# Reshaping a helical minibinder against ferredoxin

The binder covers an elongated patch of ferredoxin that runs from a cysteine-bearing loop, across strands with an exposed tryptophan and hydrophobic neighbours, to a short helical stretch rich in arginine. It is a 92-residue miniprotein that lays its fourth helix along this surface. All structures and binding outcomes described here are computed, and none has been measured.

Target sequence: MAFQRVGLSTRLFDRRPAVVTWVQGRPVLVARVEGQLYAIEAVCAHMGCVLLTETDGYRAVCPAHGAAYDLRTGALLQPAAVHPERSCGESNLSLPLPTYPARDVDGFLEVDLGG

Starting binder sequence: SLKKRKKELEAMMKKLEKLAEGISEKTSKKSLLEALKKLLSKDWMKDLRKQVSEAKNMDQAYFYIRHHYFRLENMRDEVELDIEEEEAKKAQ

Predicted starting complex, target first:
């Protein structure tokens, strides 16, 4: 297990509650909530092709169809309003969505993908 | 300069945003790839062109374009923060 510097300044969280970044080629949504950093898989499990880009407190919200996931656990909190006939990604993103340790080291974001 | 870099990033973001807005069920992969080739020649955009060429449908192509839009947005916002810090130091 190793934290990796993502190359983003945590100053970004002074302007917005969440950012999407890439860690080892994988999209990760990182949010600051109540002074702590949370990281979760950014690909919405509903379709496999929509990025989770927004948060509301401890909820990561899919902008397309309203699916919501718990930032702390990855659990599905609210299903999508629409389920298309096919996924546009290699679906089978499992629930709960993967979550990852995240931290601020000297003003820079670090995330541990475990791998 | 930082301000020049910001303008370059914003121009790239606008181009990707406009391209994404134009994608529909009727959009061909060929036309999308031609548009990308004209818009962007930077090395990291080679990844986007490859992802779009391998996309299984237009929704997946759209997804990859949105990926790279947010990469640019993060870069642009960090440059903006650097500009603000530089100007704040000059004002002290």
């Amino acid at each position: 297990m190793a934290f990796q510097r993502v190359g983003l300044s945590t100053r970004l969280f002074d302007r917005r509650p969440a950012v999407v970044t890439w860690v080892q080629g994988r999209p990760v949504l990182v949010a600051r909530v109540e002074g702590q950093l949370y990281a979760i898989e950014a690909v919405c499990a509903h379709m496999g092709c929509v990025l989770l880009t927004e948060t509301d407190g401890y909820r990561a919200v899919c902008p397309a169809h309203g699916a919501a996931y718990d930032l702390r656990t990855g659990a599905l909190l609210q299903p999508a309003a629409v389920h298309p006939e096919r996924s546009c990604g290699e679906s089978n993103l499992s629930l709960p969505l993967p979550t990852y340790p995240a931290r601020d080291v000297d003003g820079f974001l670090e995330v541990d993908l475990g791998g | 300069s930082l301000k020049k870099r910001k303008k370059e990033l914003e121009a790239m973001m606008k181009k990707l945003e406009k391209l994404a807005e134009g994608i529909s069920e009727k959009t061909s992969k060929k036309s999308l790839l031609e548009a990308l080739k004209k818009l962007l020649s930077k090395d990291w955009m080679k990844d986007l062109r490859k992802q779009v060429s391998e996309a299984k449908n237009m929704d997946q192509a759209y997804f990859y374009i949105r990926h790279h839009y947010f990469r640019l947005e993060n870069m642009r916002d960090e440059v903006e923060l650097d500009i603000e810090e530089e100007e704040a130091k000059k004002a002290q």

Each trial makes one or more swaps in the parent sequence, meaning the best design so far, and is judged against it.

## The hydrophobic centre and its flanks

Trial 1 makes the swap H67V, which is predicted to improve binding. The binder's histidine lies against target W22, P27 and L51 and hydrogen bonds to W22. Valine gives up that bond but keeps the same neighbours, while binder F70 shifts from target W22 to V20 and binder Q51 reaches W22. A compact, nonpolar side chain probably suits this greasy spot better than a polar ring. The variant becomes the parent sequence.

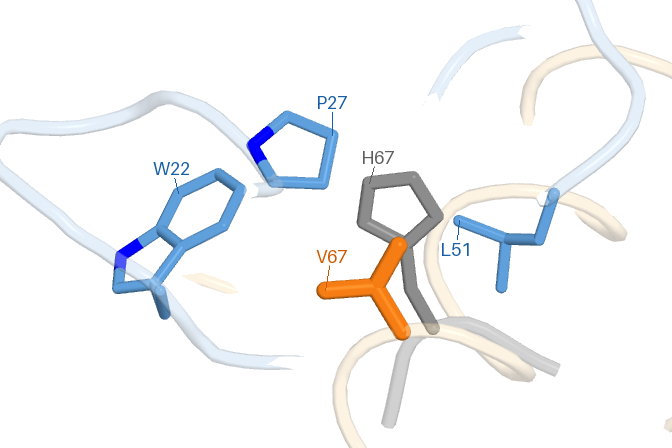
H67V beside target W22, P27 and L51, with the old side chain gray, the new one orange and target residues blue. Each close-up shows one of several predicted models, with close polar atoms joined by dashes; the text follows the consensus of the predictions, so the two can differ.

In trial 2, L81F is expected to make little difference. Phenylalanine rests against target R11, L12 and R15, as leucine does, and also reaches S9. Binder E73 gains a salt bridge to target R16, but binder D59, D82 and E84 lose theirs. The gains and losses may cancel, and leucine stays.

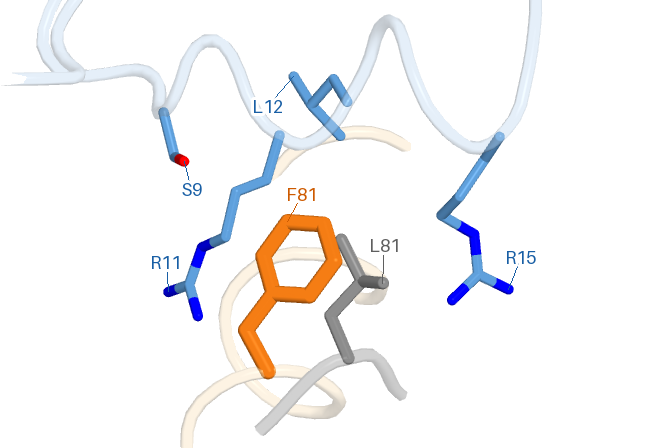
L81F among target S9, R11, L12 and R15.

Trial 3 pairs D59Q with D77Y, and the variant is predicted to bind much more weakly. The binder's aspartates form salt bridges on opposite flanks, D59 with target R86 and D77 with target R16. Glutamine instead touches target C49 and C88. Tyrosine lies on target L12 and R16 and hydrogen bonds to the arginine, which loses its bond to binder N74. Disturbed pairing around R16 is a plausible cause, though neither swap is tested alone.

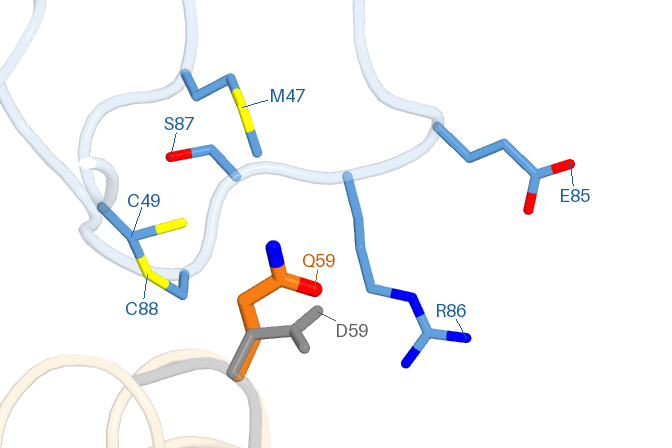
D59Q near target C49, R86 and C88.

F63H and E78D, combined in trial 4, are expected to hurt badly. Binder F63 spreads over target P27, V43, C49, V50 and L51, whereas histidine keeps only C49 and L51, adding a hydrogen bond to the C49 backbone. The shorter acid at binder position 78 abandons target L8, S9 and L12 for a salt bridge with R11. The new polar contacts apparently cannot repay the lost packing.

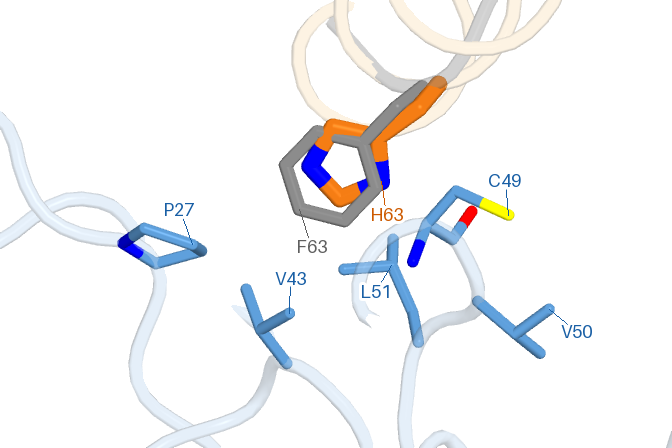
F63H against target P27, V43, C49, V50 and L51.

## Around the exposed tryptophan

Trial 5 introduces Y64F and R71K, which together are predicted to impair binding. Both original binder residues touch target W22. Lysine still does, but phenylalanine has no lasting contact, and binder E80 picks up a salt bridge with target R15. Thinner coverage of the tryptophan may be the cost of these seemingly conservative swaps.

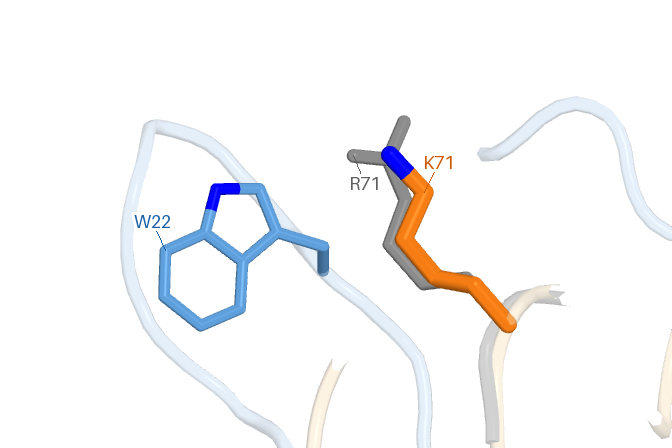
R71K next to target W22.

With Q51L and L81W, the binder of trial 6 is predicted to bind far more weakly. In the parent sequence, Q51 on the third helix meets target W22, and L81 sits among target R11, L12 and R15. The variant cannot be placed reliably on the target, so there are no new contacts to interpret. Tryptophan may be too bulky where phenylalanine fits, but either swap could be responsible.

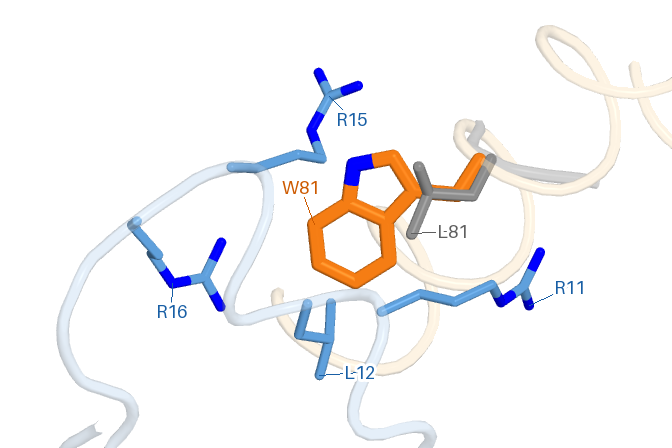
L81W near target R11, L12, R15 and R16, with the variant laid onto the earlier design's pose.

Trial 7, Y62L with Y64H, is expected to hurt. Binder position 62 makes no persistent contact with either side chain. Histidine at 64 loses the tyrosine's hold on target W22, binder Q51 also leaves that ring, and binder F63 slips off target V50. The echo of trial 5 suggests that Y64 matters, although an effect of Y62L within the binder cannot be excluded.

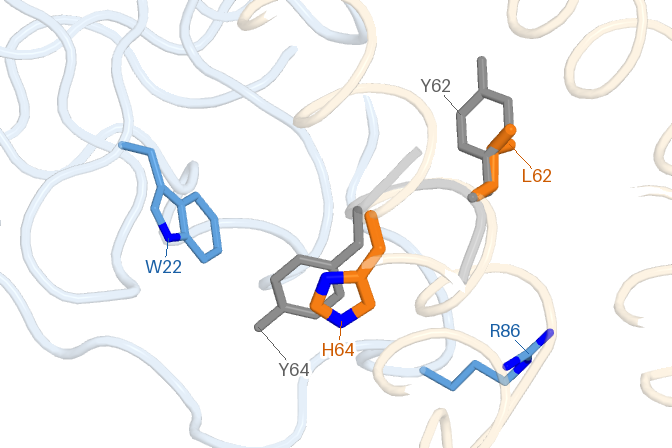
Y64H and Y62L with target W22 and R86.

Trial 8 combines F63M and R71E, giving a variant predicted to bind more tightly. Methionine keeps target V43, C49 and L51 while releasing P27 and V50. Glutamate stays against target W22, as arginine does, and adds a hydrogen bond to T21. Nearby, binder D59, R66 and H68 settle onto target C49, L51 and W22 respectively, and binder F70 leaves L51. A flexible hydrophobe and a new polar bond may seat the helix better, but their contributions cannot be separated. Both swaps enter the parent sequence.

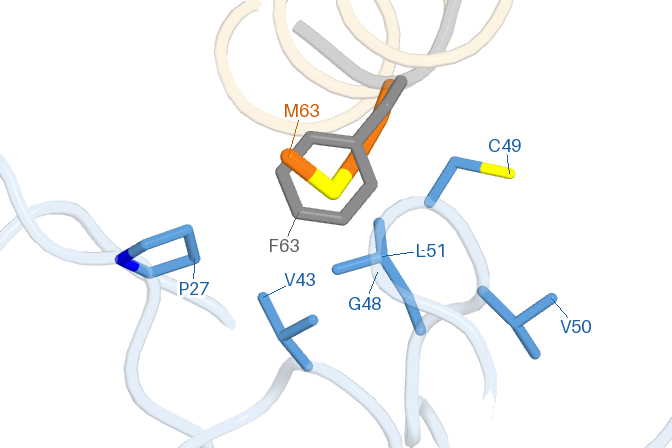
F63M beside target P27, V43, C49, V50 and L51.

## The loops bordering the site

D59A, alone in trial 9, is predicted to leave binding about the same. In this parent sequence the aspartate simply leans on target C49, with no salt bridge to R86, and alanine does likewise. The charge seems dispensable in this setting, but the variant is not adopted.

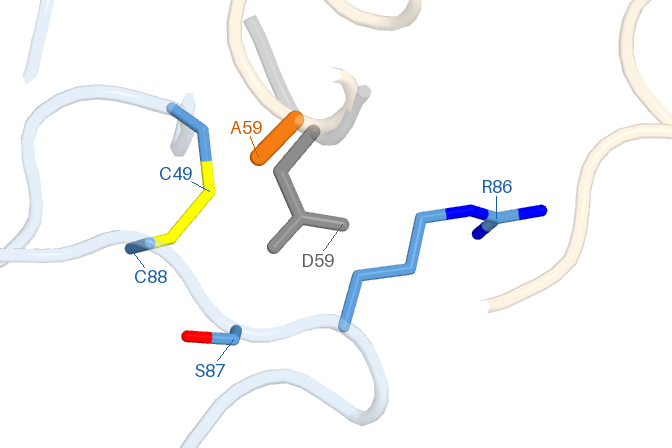
D59A near target C49, R86, S87 and C88.

Trial 10 tries Q51H, which is expected neither to help nor to hurt. Histidine retains the glutamine's contact with target W22, reaches G25 and hydrogen bonds to its backbone. The contacts do not explain why this brings no gain. The binder keeps Q51.

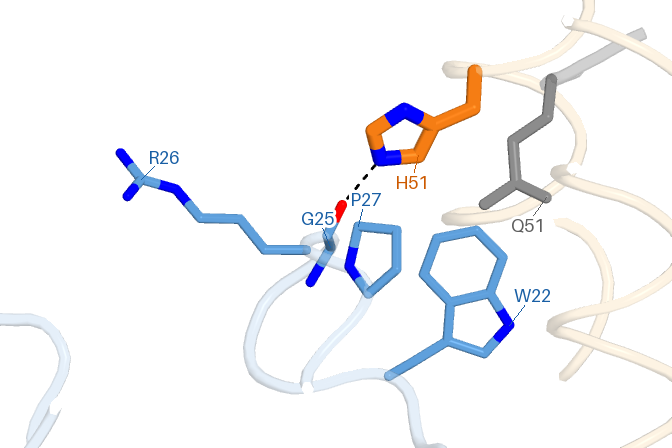
Q51H alongside target W22, G25, R26 and P27.

In trial 11, D59A, H68D and E78M together are predicted to improve binding. Alanine touches target C88 as well as C49. Aspartate at binder position 68 preserves the histidine's hydrogen bond to target W22 without its packing, and binder E71 trades packing on W22 for a bond to that residue's backbone. Methionine covers target L8, S9 and L12 as glutamate does, minus the bond to the S9 backbone.

An uncharged chain plausibly sits more comfortably against those leucines. Since D59A alone changes little, the gain probably involves H68D, E78M or both. All three swaps are carried forward.

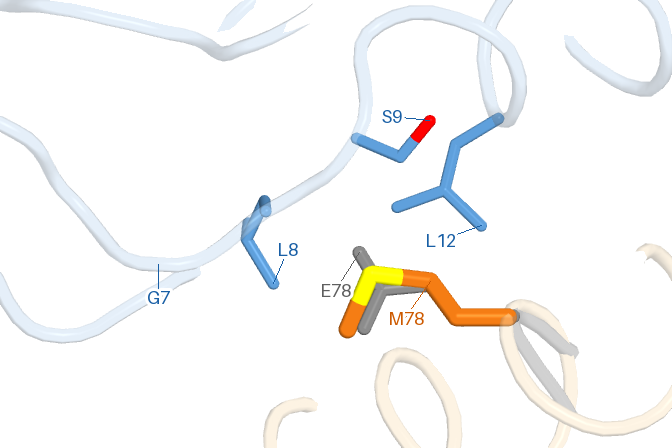
E78M against target G7, L8, S9 and L12.

Trial 12 brings in S1N, M63F and D68Q, a set expected to hurt. Binder residue 1 has no stable contact before or after. Phenylalanine holds target V43, C49 and L51 but misses G48, which methionine reaches. Glutamine still hydrogen bonds to target W22, while binder E71 returns from bonding that backbone to packing on the residue, and binder Q51 bonds to the backbone of target G25. These small shifts single out no culprit, and the parent sequence stands.

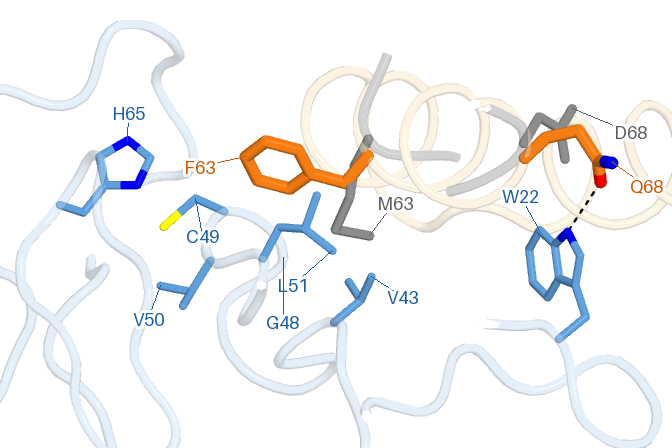
M63F and D68Q with target W22, V43, G48, C49 and L51.

## The arginine-rich end and the polar rim

For trial 13, N74D and D77E, the prediction is essentially unchanged binding. Binder N74 hydrogen bonds to target R16 and the V20 backbone. Aspartate replaces these bonds with a salt bridge to R16, stays on L8 and L12, and adds V19. The longer acid at binder position 77 switches from target R16 to R15, and binder D47 meets target W22 and G25. The arginines appear to accept alternative pairings, and neither swap is kept.

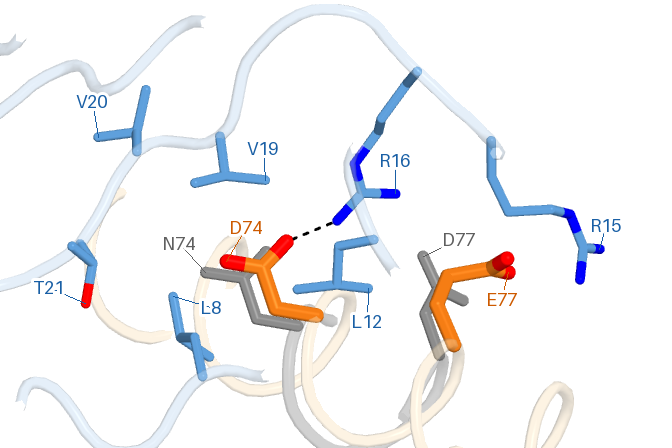
N74D and D77E facing target L8, L12, R15, R16, V19 and V20.

Trial 14 makes R66E, E71F and D82Q, with no appreciable change expected. Binder position 66 now only grazes target L51, and position 82 loses its salt bridge to target R11. Phenylalanine at 71 exchanges the hydrogen bonds to target T21 and W22 for packing on the tryptophan. That aromatic contact may offset the losses, or the lost contacts may be worth little. The parent sequence remains.

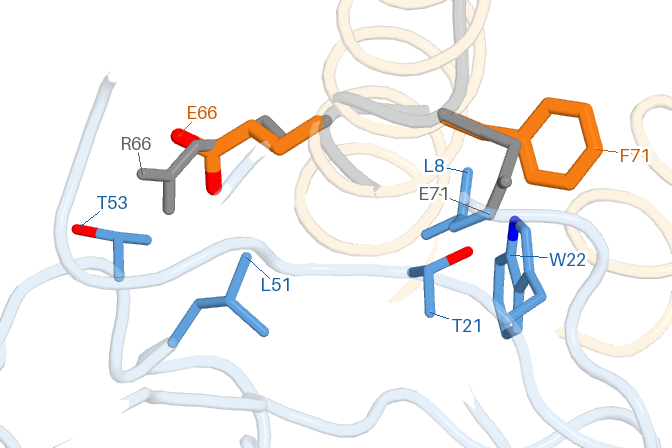
E71F and R66E near target T21, W22, L51 and T53.

The E84L variant of trial 15 is predicted to bind about as tightly as the parent sequence. The glutamate's salt bridge with target R15 disappears, leucine hardly reaches the arginine, and binder V67 loses target V20. This peripheral bridge seems to contribute little, as is common where water competes for the charges. The swap is set aside.

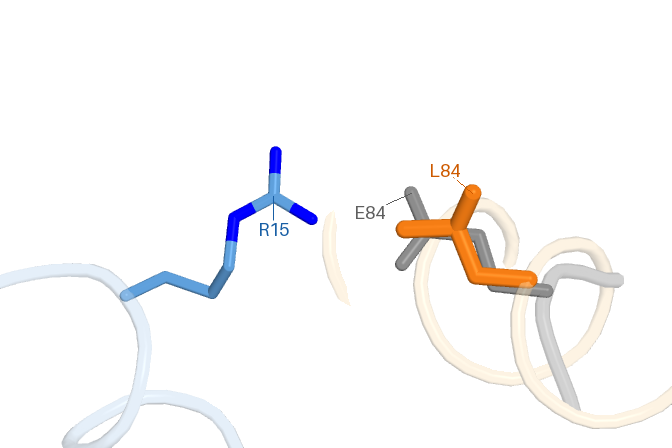
E84L beside target R15.

Trial 16 combines R66I, D68F and L81E and is predicted to impair binding. Isoleucine only brushes target L51, where arginine packs, and phenylalanine scarcely meets target W22, losing the aspartate's hydrogen bond. Glutamate at binder position 81 remains against target R11 and R15 but forms no salt bridge and loses the leucine's contact with L12. Any of these losses could contribute, and none of the swaps is retained.

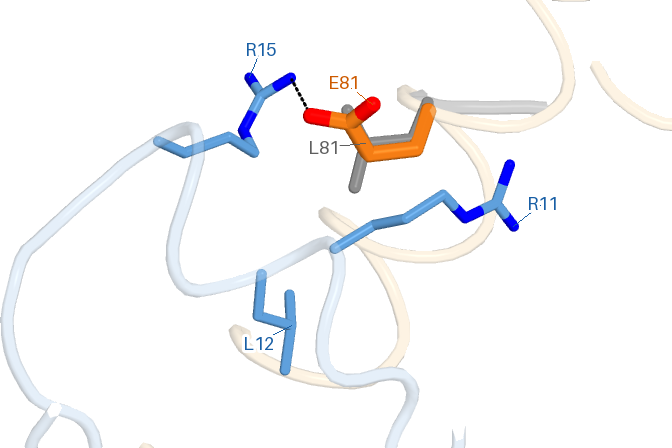
L81E among target R11, L12 and R15.

## The interface as a whole

The best design is that of trial 11, carrying D59A, F63M, H67V, H68D, R71E and E78M. It is predicted to bind far more tightly than the starting design, and its interface is modelled with confidence.

Final binder sequence: SLKKRKKELEAMMKKLEKLAEGISEKTSKKSLLEALKKLLSKDWMKDLRKQVSEAKNMAQAYMYIRVDYFELENMRDMVELDIEEEEAKKAQ

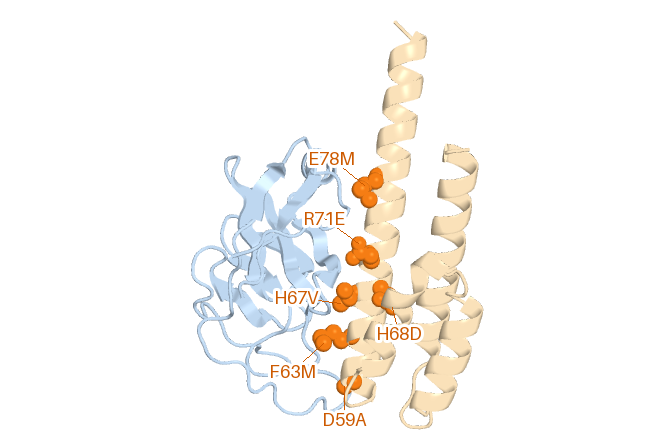
The whole final complex, with the target pale blue, the binder pale orange and side chains that differ from the start as orange spheres.

The predictions favor a helix with a nonpolar stripe: binder M63 on target V43, C49 and L51, V67 against target W22 and P27, F70 on target V20 and T53, M78 on target L8 and L12, and L81 among target L12 and its flanking arginines. A compact hydrophobe at 67 is the only improvement shown in isolation, since each methionine arrives with other swaps. Position 81 accepts leucine or phenylalanine.

Around target W22, the favored arrangement is tyrosine at binder position 64 with hydrogen-bonding acids at 68 and 71, though phenylalanine at 71 is tolerated in one combination. The predictions also favor an acid near target R16, from binder position 77 or 74, whereas the charges at 59, 82 and 84 look negotiable. The choices to avoid, each seen only alongside other swaps, are histidine at 63, replacing Y64, tyrosine at 77, a short acid at 78, and tryptophan or glutamate at 81.